The target was glycine N-acyltransferase-like protein from Sauria.

Target sequence: SSKLQLLESVLRKGLPETVLVCGAVMHINRGNPAQYEVVVDSWPEFKAVLTRPRKEVVKDNRDYYANLHAAFYREEDACRTLLENKDAVDWDKAFQLQGLQDGLYQAVKVMAEARSVHMEPYFYQAVLHPNAAMLCQN

Starting nanobody, numbered sequentially along the chain: QVQLQESGGGLVQAGGSLRLSCVASGRTFVPIVVVWFRQAPGKERKFVAAIIDRETEHAESVKGRFTISRDNAKNTVHLQMNSLKPEDTAVYYCHSGFQPTPMVYWGKGTQVTVSS

Predicted complex (target, then binder):
């Protein structure tokens, strides 16, 4: 769409910090073979952006390999608000999160601890694992 | 599973050149996003260069000296490093970002040491 094309151009101007989200948006704009979508806090003046697979793609709540999220933010408050939004992130499913901003992982660690979700950190990536009780409800 | 392997590091005199490689084993296609980072002793990892599809970006500190490129036939991304300086001394890592079947992977790194 025209909104997604504009988003791609804006994200290119934010490189290198936007590179992971930009790659996902490029994929979406080139036929969307992975069935991904974009969530922003506002438009066109967004302060946080998240990419994720559509709900229908991730059928197994434990399949974090398929459930890859990428995020970029201009303001930490907008990032926290977006990641706390139940329509943006389903914390009852295992997922991966990528982004080049260290503050992302600081915020996610606090959110994961509050939800008893285990965060497994990597360089500019984390895997979020719901606890056993959450997985058993599935 | 996909693994990334960095290679091509070594000891080189200032002004010299090295060519680093990042190979994505077990793949039938090259990842859309590949990023090189480096980490000097006691410091944080820093962005060096990225290739996103056919487009490249380089950190200001390496522009004109380093060139990232892609060889789809060998499923390999390269970092050509020319005019090396002692401040380029670091462990260099490659990382793959988004792709249709996302996987979590980082390489183990390759040491580059530039002597004056």
């Amino acid at each position: 769409s025209s909104k997604l094309q504009l988003l791609e151009s804006v994200l290119r101007k934010g490189l290198p910090e936007t590179v992971l989200v930009c790659g996902a948006v490029m994929h979406i704009n080139r036929g969307n073979p992975a069935q991904y979508e974009v969530v922003v806090d506002s438009w066109p003046e967004f302060k946080a952006v998240l990419t994720r697979p559509r709900k229908e793609v991730v059928k197994d709540n434990r399949d974090y390999y398929a459930n890859l999220h990428a995020a970029f933010y201009r303001e930490e408050d907008a990032c926290r608000t977006l990641l706390e939004n139940k329509d943006a992130v389903d914390w009852d499913k295992a997922f991966q999160l990528q982004g080049l901003q260290d503050g992302l992982y600081q915020a996610v660690k606090v959110m994961a601890e509050a939800r008893s979700v285990h965060m497994e950190p990597y360089f500019y990536q984390a895997v979020l694992h719901p606890n056993a009780a959450m997985l058993c409800q599935n | 599973q996909v693994q990334l392997q960095e290679s091509g590091g070594g000891l080189v005199q200032a002004g010299g050149s090295l060519r680093l490689s990042c190979v994505a084993s077990g793949r039938t296609f090259v990842p859309i996003v590949v990023v090189w980072f480096r980490q000097a002793p006691g410091k944080e990892r820093k962005f060096v260069a990225a290739i996103i599809d056919r487009e490249t970006e380089h950190a200001e500190s390496v522009k004109g000296r380093f060139t990232i490129s892609r060889d789809n036939a060998k499923n390999t991304v390269h970092l050509q490093m020319n005019s090396l300086k002692p401040e380029d001394t670091a462990v260099y890592y490659c990382h793959s970002g988004f792709q249709p079947t996302p996987m979590v992977y980082w390489g183990k790194g390759t040491q580059v040491t530039v002597s004056s």

All structures and binding effects described here were computed, not observed in experiments.

## Trial 1

For predicted binding, Val33→Leu/Glu55→Asp was inconsequential. In CDR1, leucine settled against the target's Val19 and Gly23, which valine had only grazed. In CDR2, aspartate kept the salt bridge to target Arg12. The pose shifted, and binder Trp106 lost its hydrogen bond to the target's Phe123 backbone. The parent sequence stayed unchanged.

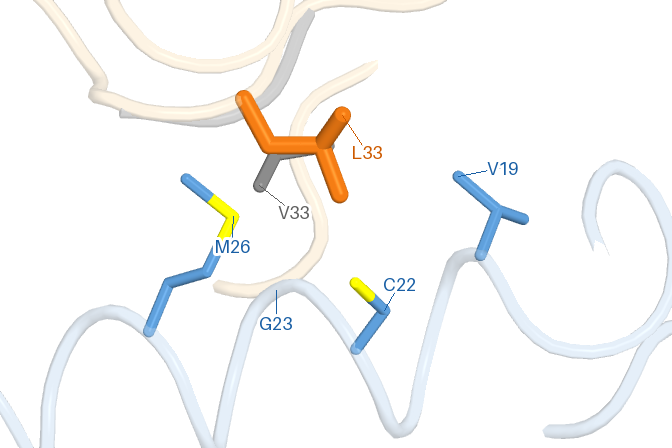
Val33→Leu near target Val19 and Gly23, with the old binder overlaid on the new pose (old side chain gray, new orange, target blue). Only one of the repeated predictions is pictured each time, with dashes for its possible hydrogen bonds; only those that persist from model to model count as bonds in the text.

## Trial 2

Next came Phe98→Met, and predicted binding barely moved. This CDR3 ring had rested against the target's Ala24, His27 and Tyr36, whereas methionine found no lasting partner. The aromatic contacts therefore looked dispensable, though the mutation was not kept.

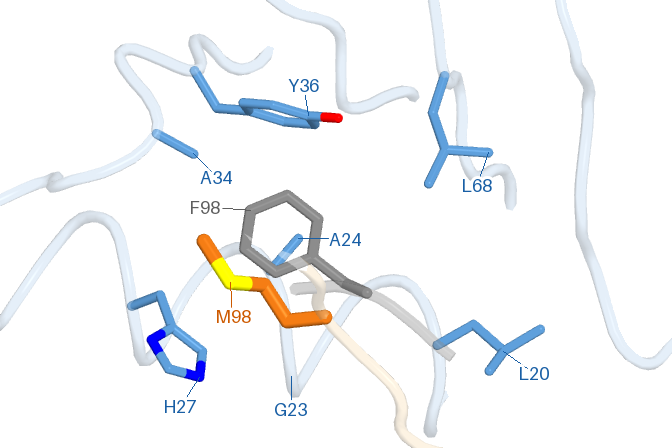
Phe98→Met near target Ala24, His27 and Tyr36.

## Trial 3

The binder was changed by Ile32→Leu/His95→Lys/Met103→Asn, with no net effect predicted. Leucine preserved CDR1's contact with target His27. In CDR3, Lys95 gained a hydrogen bond to target Gln125, while the shorter, polar Asn103 gave up methionine's contact with target Tyr65. Gain and loss may have cancelled, and the parent sequence stood.

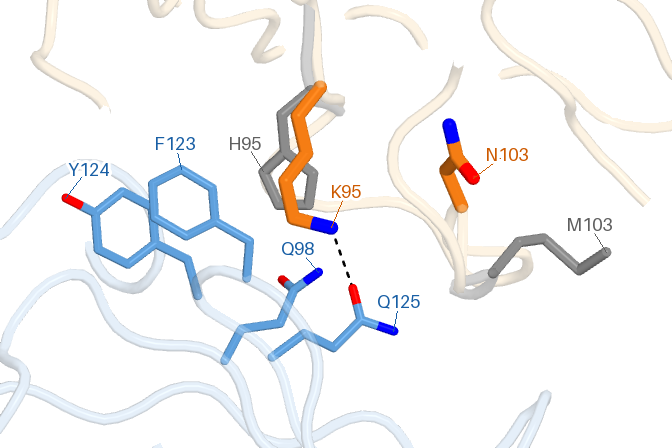
Met103→Asn/His95→Lys near target Phe123, Tyr124 and Gln125, with the old binder overlaid on the new pose.

## Trial 4

The model indicated that Ala50→Arg/Tyr105→Gly greatly weakened the interface, and it could no longer place the binder reliably. Ala50 in CDR2 had sat just beside target Val19, a nonpolar spot probably unsuited to a long, charged arginine. Tyr105 had no stable target contact, but glycine might have loosened CDR3. Either could have been responsible, and both were discarded.

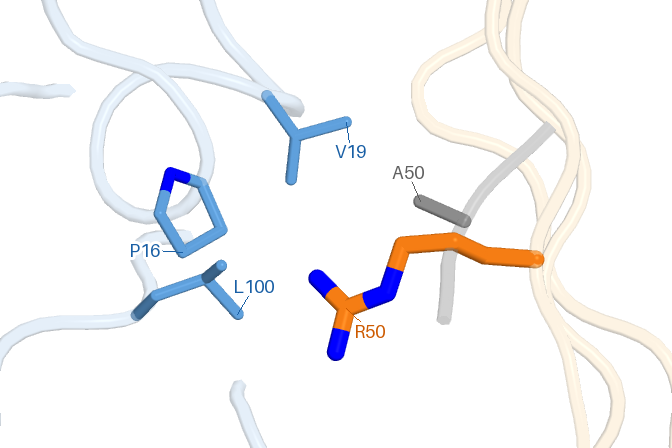
Ala50→Arg near target Pro16, Val19 and Leu100.

## Trial 5

With Ile32→Lys/Glu55→Gly/Tyr105→Trp introduced, binding was expected to weaken. Lysine still touched target His27, and tryptophan reached target Tyr122, but glycine forfeited the salt bridge to target Arg12. Since aspartate had been tolerated at position 55, losing the acid was a plausible cause, though not an isolated one. The set was dropped.

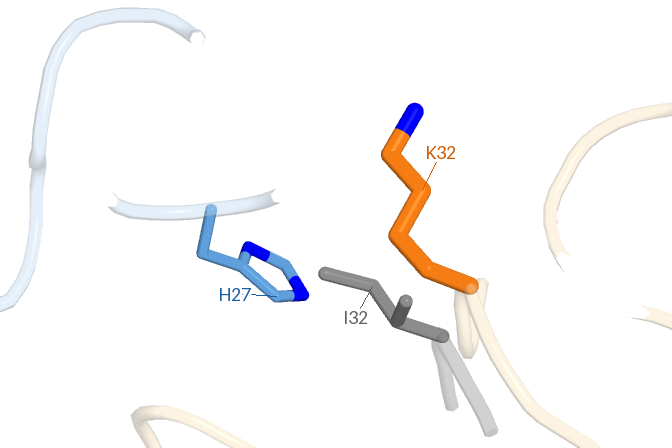
Ile32→Lys beside target His27.

## Trial 6

For binding to the target, Val33→Ile/Phe98→Ile/Pro100→Leu was predicted to be harmful. Ile33 pressed against target Val19 and Gly23, and Leu100 against target Pro33 and Ala34, while Ile98 only skimmed target Tyr36 and Leu68. Removing the ring had been harmless before, so the contacts offered no clear explanation. None was retained.

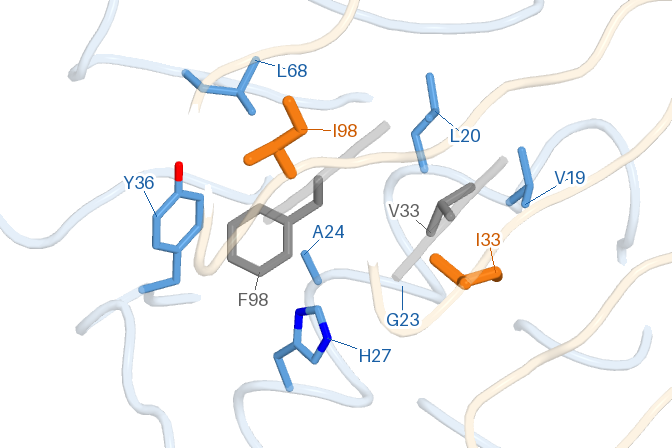
Phe98→Ile/Val33→Ile near target Val19, Gly23, Tyr36 and Leu68.

## Trial 7

With Asp53→Glu/Pro102→Leu, predicted binding rose. In CDR2, aspartate had hardly reached the target's Met26 and Arg30; the longer glutamate lay against the methionine and formed a salt bridge with the arginine. In CDR3, position 102 exchanged contact with target Leu68 for a backbone hydrogen bond to target Gln96, perhaps because replacing proline freed the backbone. Either mutation could have helped, and both entered the parent sequence.

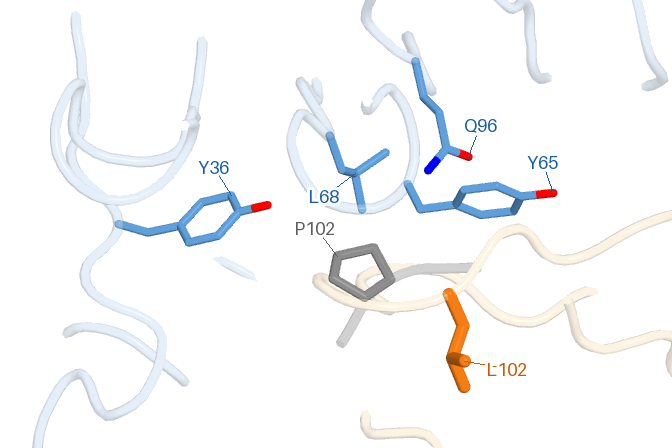
Pro102→Leu near target Tyr36, Leu68 and Gln96.

## Trial 8

CDR3 was changed by Ser96→Arg/Tyr105→Trp, and no net effect on predicted binding followed. Serine had brushed target Gln98, and arginine found no steady partner. Tryptophan simply took over the contact with target Tyr122 that tyrosine made in this parent sequence. Neither was kept.

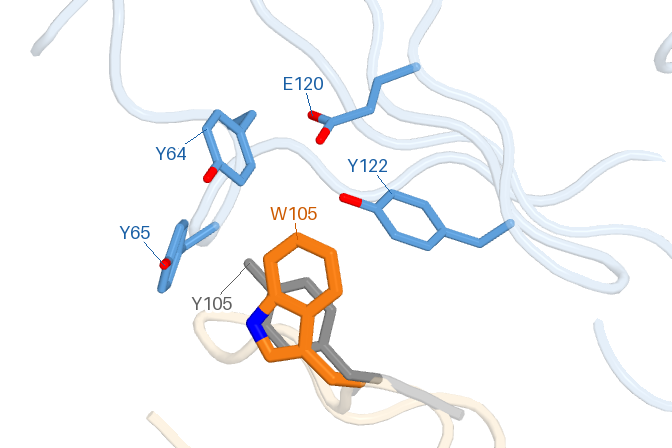
Tyr105→Trp near target Tyr65 and Tyr122.

## Trial 9

According to the model, Gly97→Glu/Pro100→Val left the interface about as strong as before. Glu97 reached target Gly23, but Val100 lost proline's contacts with target Ala34 and Tyr36. As the pose moved, binder Glu53 gained a salt bridge to target Arg12 and binder Leu102 lost its backbone hydrogen bond. These exchanges apparently balanced, and the parent sequence stood.

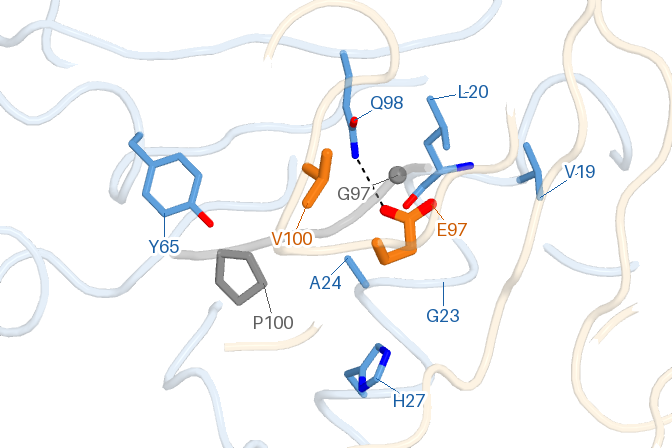
Gly97→Glu/Pro100→Val near target Leu20, Gly23 and His27.

## Trial 10

When Phe98→Gly was introduced, binding was expected to stay about the same. Only faint contacts with the target helix around Ala24 and His27 remained, while binder Glu53 again paired with target Arg12. Even removing the whole side chain was tolerated, strengthening the inference that the ring was optional. Glycine was not adopted.

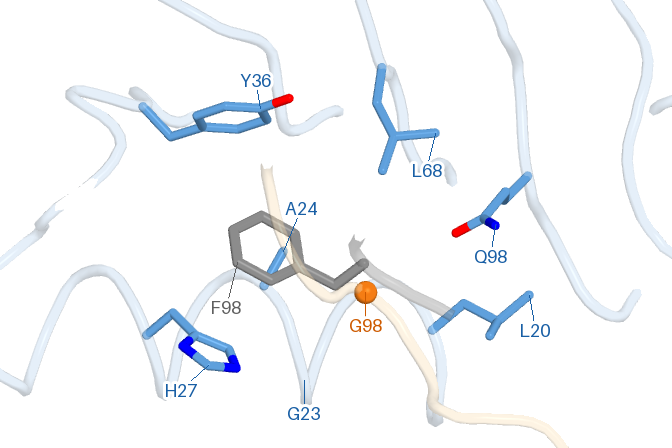
Phe98→Gly near target Ala24, His27 and Tyr36.

## Trial 11

For predicted binding, Gly97→Arg/Phe98→Leu/Pro100→Val was detrimental. Arg97 hydrogen-bonded to the target's Leu20 backbone and to its Gln98, but Leu98 and Val100 largely disengaged. The pose shifted, binder Leu102 lost its backbone hydrogen bond, and binder Glu53 approached both Arg12 and the like-charged Glu8 of the target. Accommodating arginine may have cost more than its bonds returned, and the set was rejected.

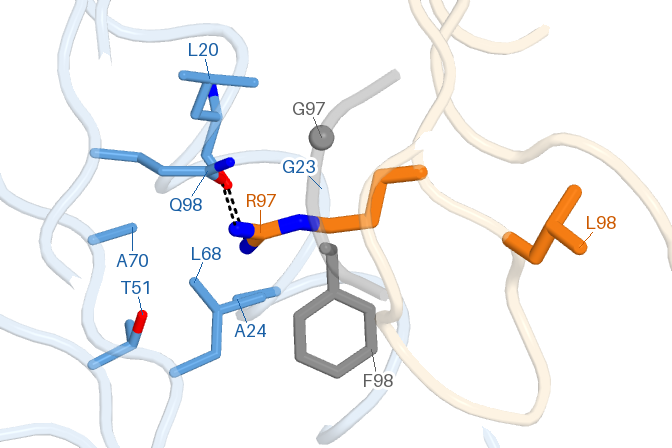
Gly97→Arg/Phe98→Leu near target Leu20, Gly23 and Gln98.

## Trial 12

After Glu57→Trp/Pro100→Leu, predicted binding went neither up nor down appreciably. In CDR2, tryptophan leaned on target Leu15 just as glutamate had, so its bulk brought no new partner. Leu100 held on to target Ala34 but not Tyr36. The parent sequence remained.

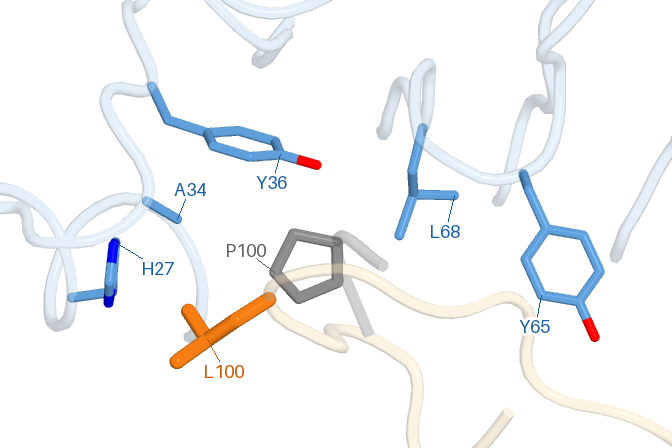
Pro100→Leu near target His27, Ala34 and Tyr36.

## Trial 13

The binder received Val33→Tyr/His95→Asp/Val104→Met, and predicted binding was impaired. Tyr33 spread across target Val19, Leu20 and Gly23, and Met104 reached target Tyr122. Asp95, however, lost histidine's light contacts with target Gln98 and Gln125. A crowding ring or a charge without a partner might explain the decline, but they were not tested separately. All were set aside.

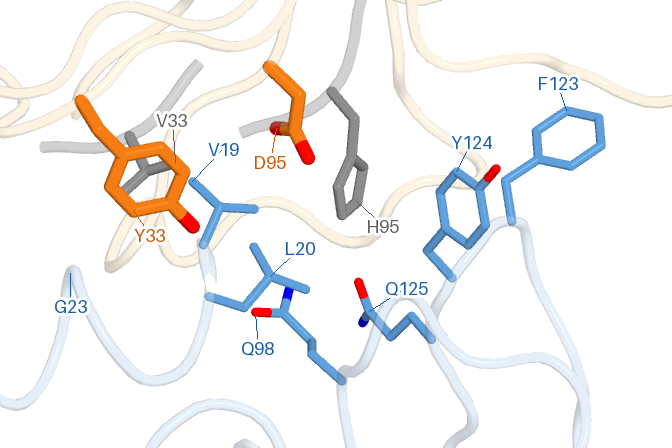
Val33→Tyr/His95→Asp near target Val19, Leu20, Gly23 and Gln98.

## Trial 14

The model suggested that Ile32→Leu/Glu57→Tyr left the interface intact. Leu32 still met target His27, and Tyr57 still met target Leu15. Once again an aromatic at position 57 offered no evident advantage, and neither mutation was carried forward.

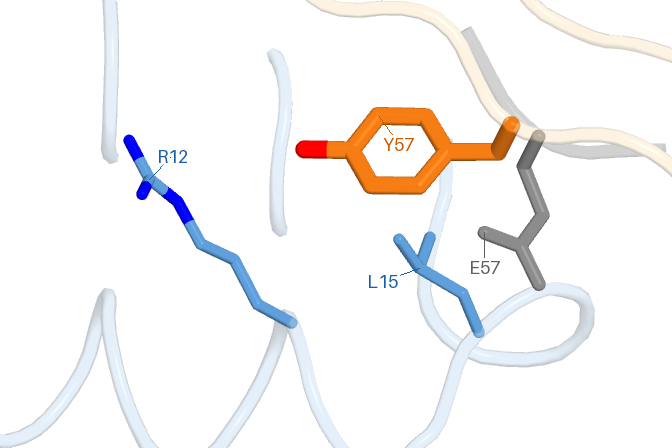
Glu57→Tyr near target Arg12 and Leu15.

## Trial 15

With Glu57→Ala introduced alone, binding was expected to improve. Alanine touched the target's Pro16 as well as Leu15, and binder Phe47 and Ala50 closed in on target Leu100 and Val19, respectively, although some contacts elsewhere lapsed. Tryptophan and tyrosine had also removed the charge without evident benefit, so small size probably mattered, letting this face sit closer. Ala57 joined the parent sequence.

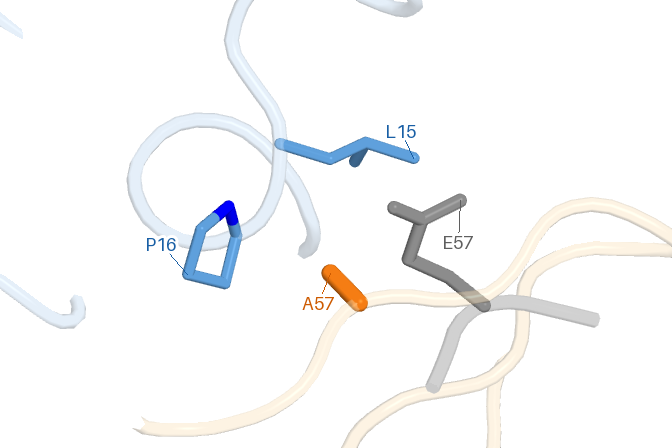
Glu57→Ala beside target Leu15 and Pro16.

## Trial 16

For binding to the target, Gly97→Leu/Phe98→Met/Met103→Arg was predicted to be highly beneficial. Leu97 supplied a nonpolar side chain against target Gly23, and Arg103 extended the contact with target Tyr65 to Ala66. Met98 made no stable contact, but binder Leu102 now reached target Ala24, and binder Gln99 hydrogen-bonded to target His27, both sites the ring had touched.

Phe98→Met alone had been neutral in the starting binder, so the gain probably involved the other mutations or the combination. All three entered the parent sequence.

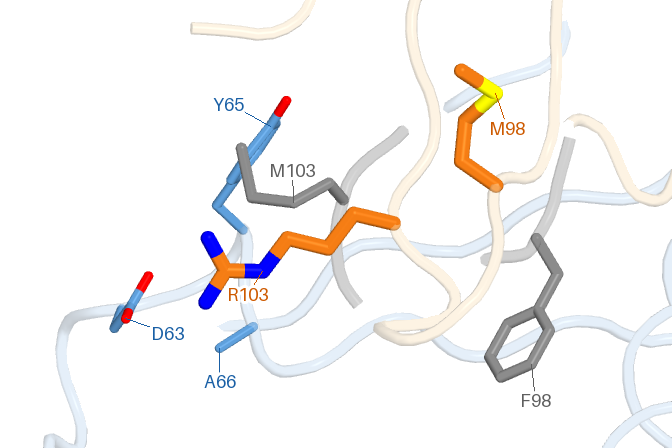
Phe98→Met/Met103→Arg near target Asp63, Tyr65 and Ala66, with the old binder overlaid on the new pose.

## Trial 17

With Ile52→Glu/Val104→Ser, predicted binding held level. In CDR2, Glu52 gave up nonpolar contacts with target Leu15, Val19 and Cys22 and formed a salt bridge to target Arg12, which binder Glu55 lost. Ser104 exchanged contact with target Leu68 for hydrogen bonds to the target's Gln98 and Tyr65 backbone. Polar bonds seemed to compensate for lost packing, and neither mutation was kept.

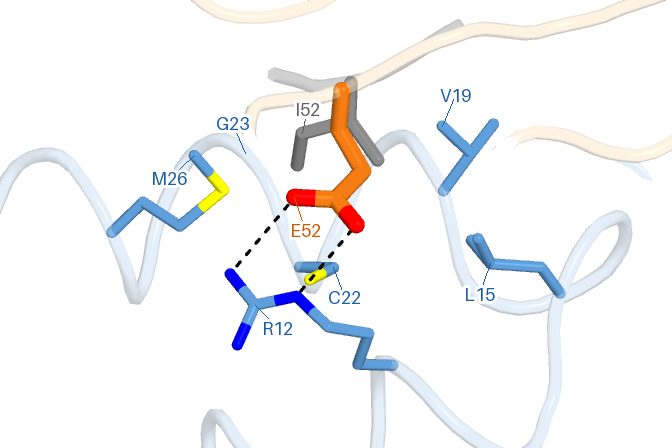
Ile52→Glu near target Arg12, Leu15, Val19 and Met26.

## The resulting design

The best design overall came from trial 16 and carried Asp53→Glu/Glu57→Ala/Gly97→Leu/Phe98→Met/Pro102→Leu/Met103→Arg. It was predicted to bind far better than the starting nanobody, with a confidently modelled interface.

Final sequence: QVQLQESGGGLVQAGGSLRLSCVASGRTFVPIVVVWFRQAPGKERKFVAAIIERETAHAESVKGRFTISRDNAKNTVHLQMNSLKPEDTAVYYCHSLMQPTLRVYWGKGTQVTVSS

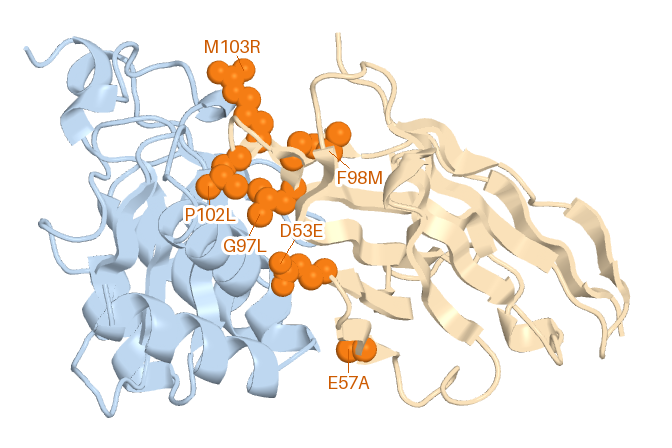
The final complex, with the target pale blue, the binder pale orange and side chains differing from the start as orange spheres.

The predictions favored mostly nonpolar cover for the target's helical surface from Leu15 to His27, supplied by binder Ile32, Val33, Ala50, Ile52, Leu97 and Leu102. Beside the target's Leu15 and Pro16, they preferred a small alanine at binder position 57. The target's Arg12 and Arg30 suited acidic partners, here binder Glu53 and Glu55.

Elsewhere, the binder's framework residues Phe37, Arg45, Phe47 and Trp106 covered the target's Leu100, Phe123 and Tyr124, though they were never varied. Binder His95 and Gln99 provided hydrogen bonds to target Gln98 and His27, and the long Arg103 lay against target Tyr65 and Ala66. Binder position 98 needed no aromatic ring.

The predictions disfavored combinations that placed arginine at binder position 50 or 97, glycine at 55 or 105, or tyrosine at 33 with aspartate at 95, although none of these mutations was tested alone. Above all, they favored side chains sized to their sites, since extra bulk or new hydrogen bonds did not reliably improve computed binding.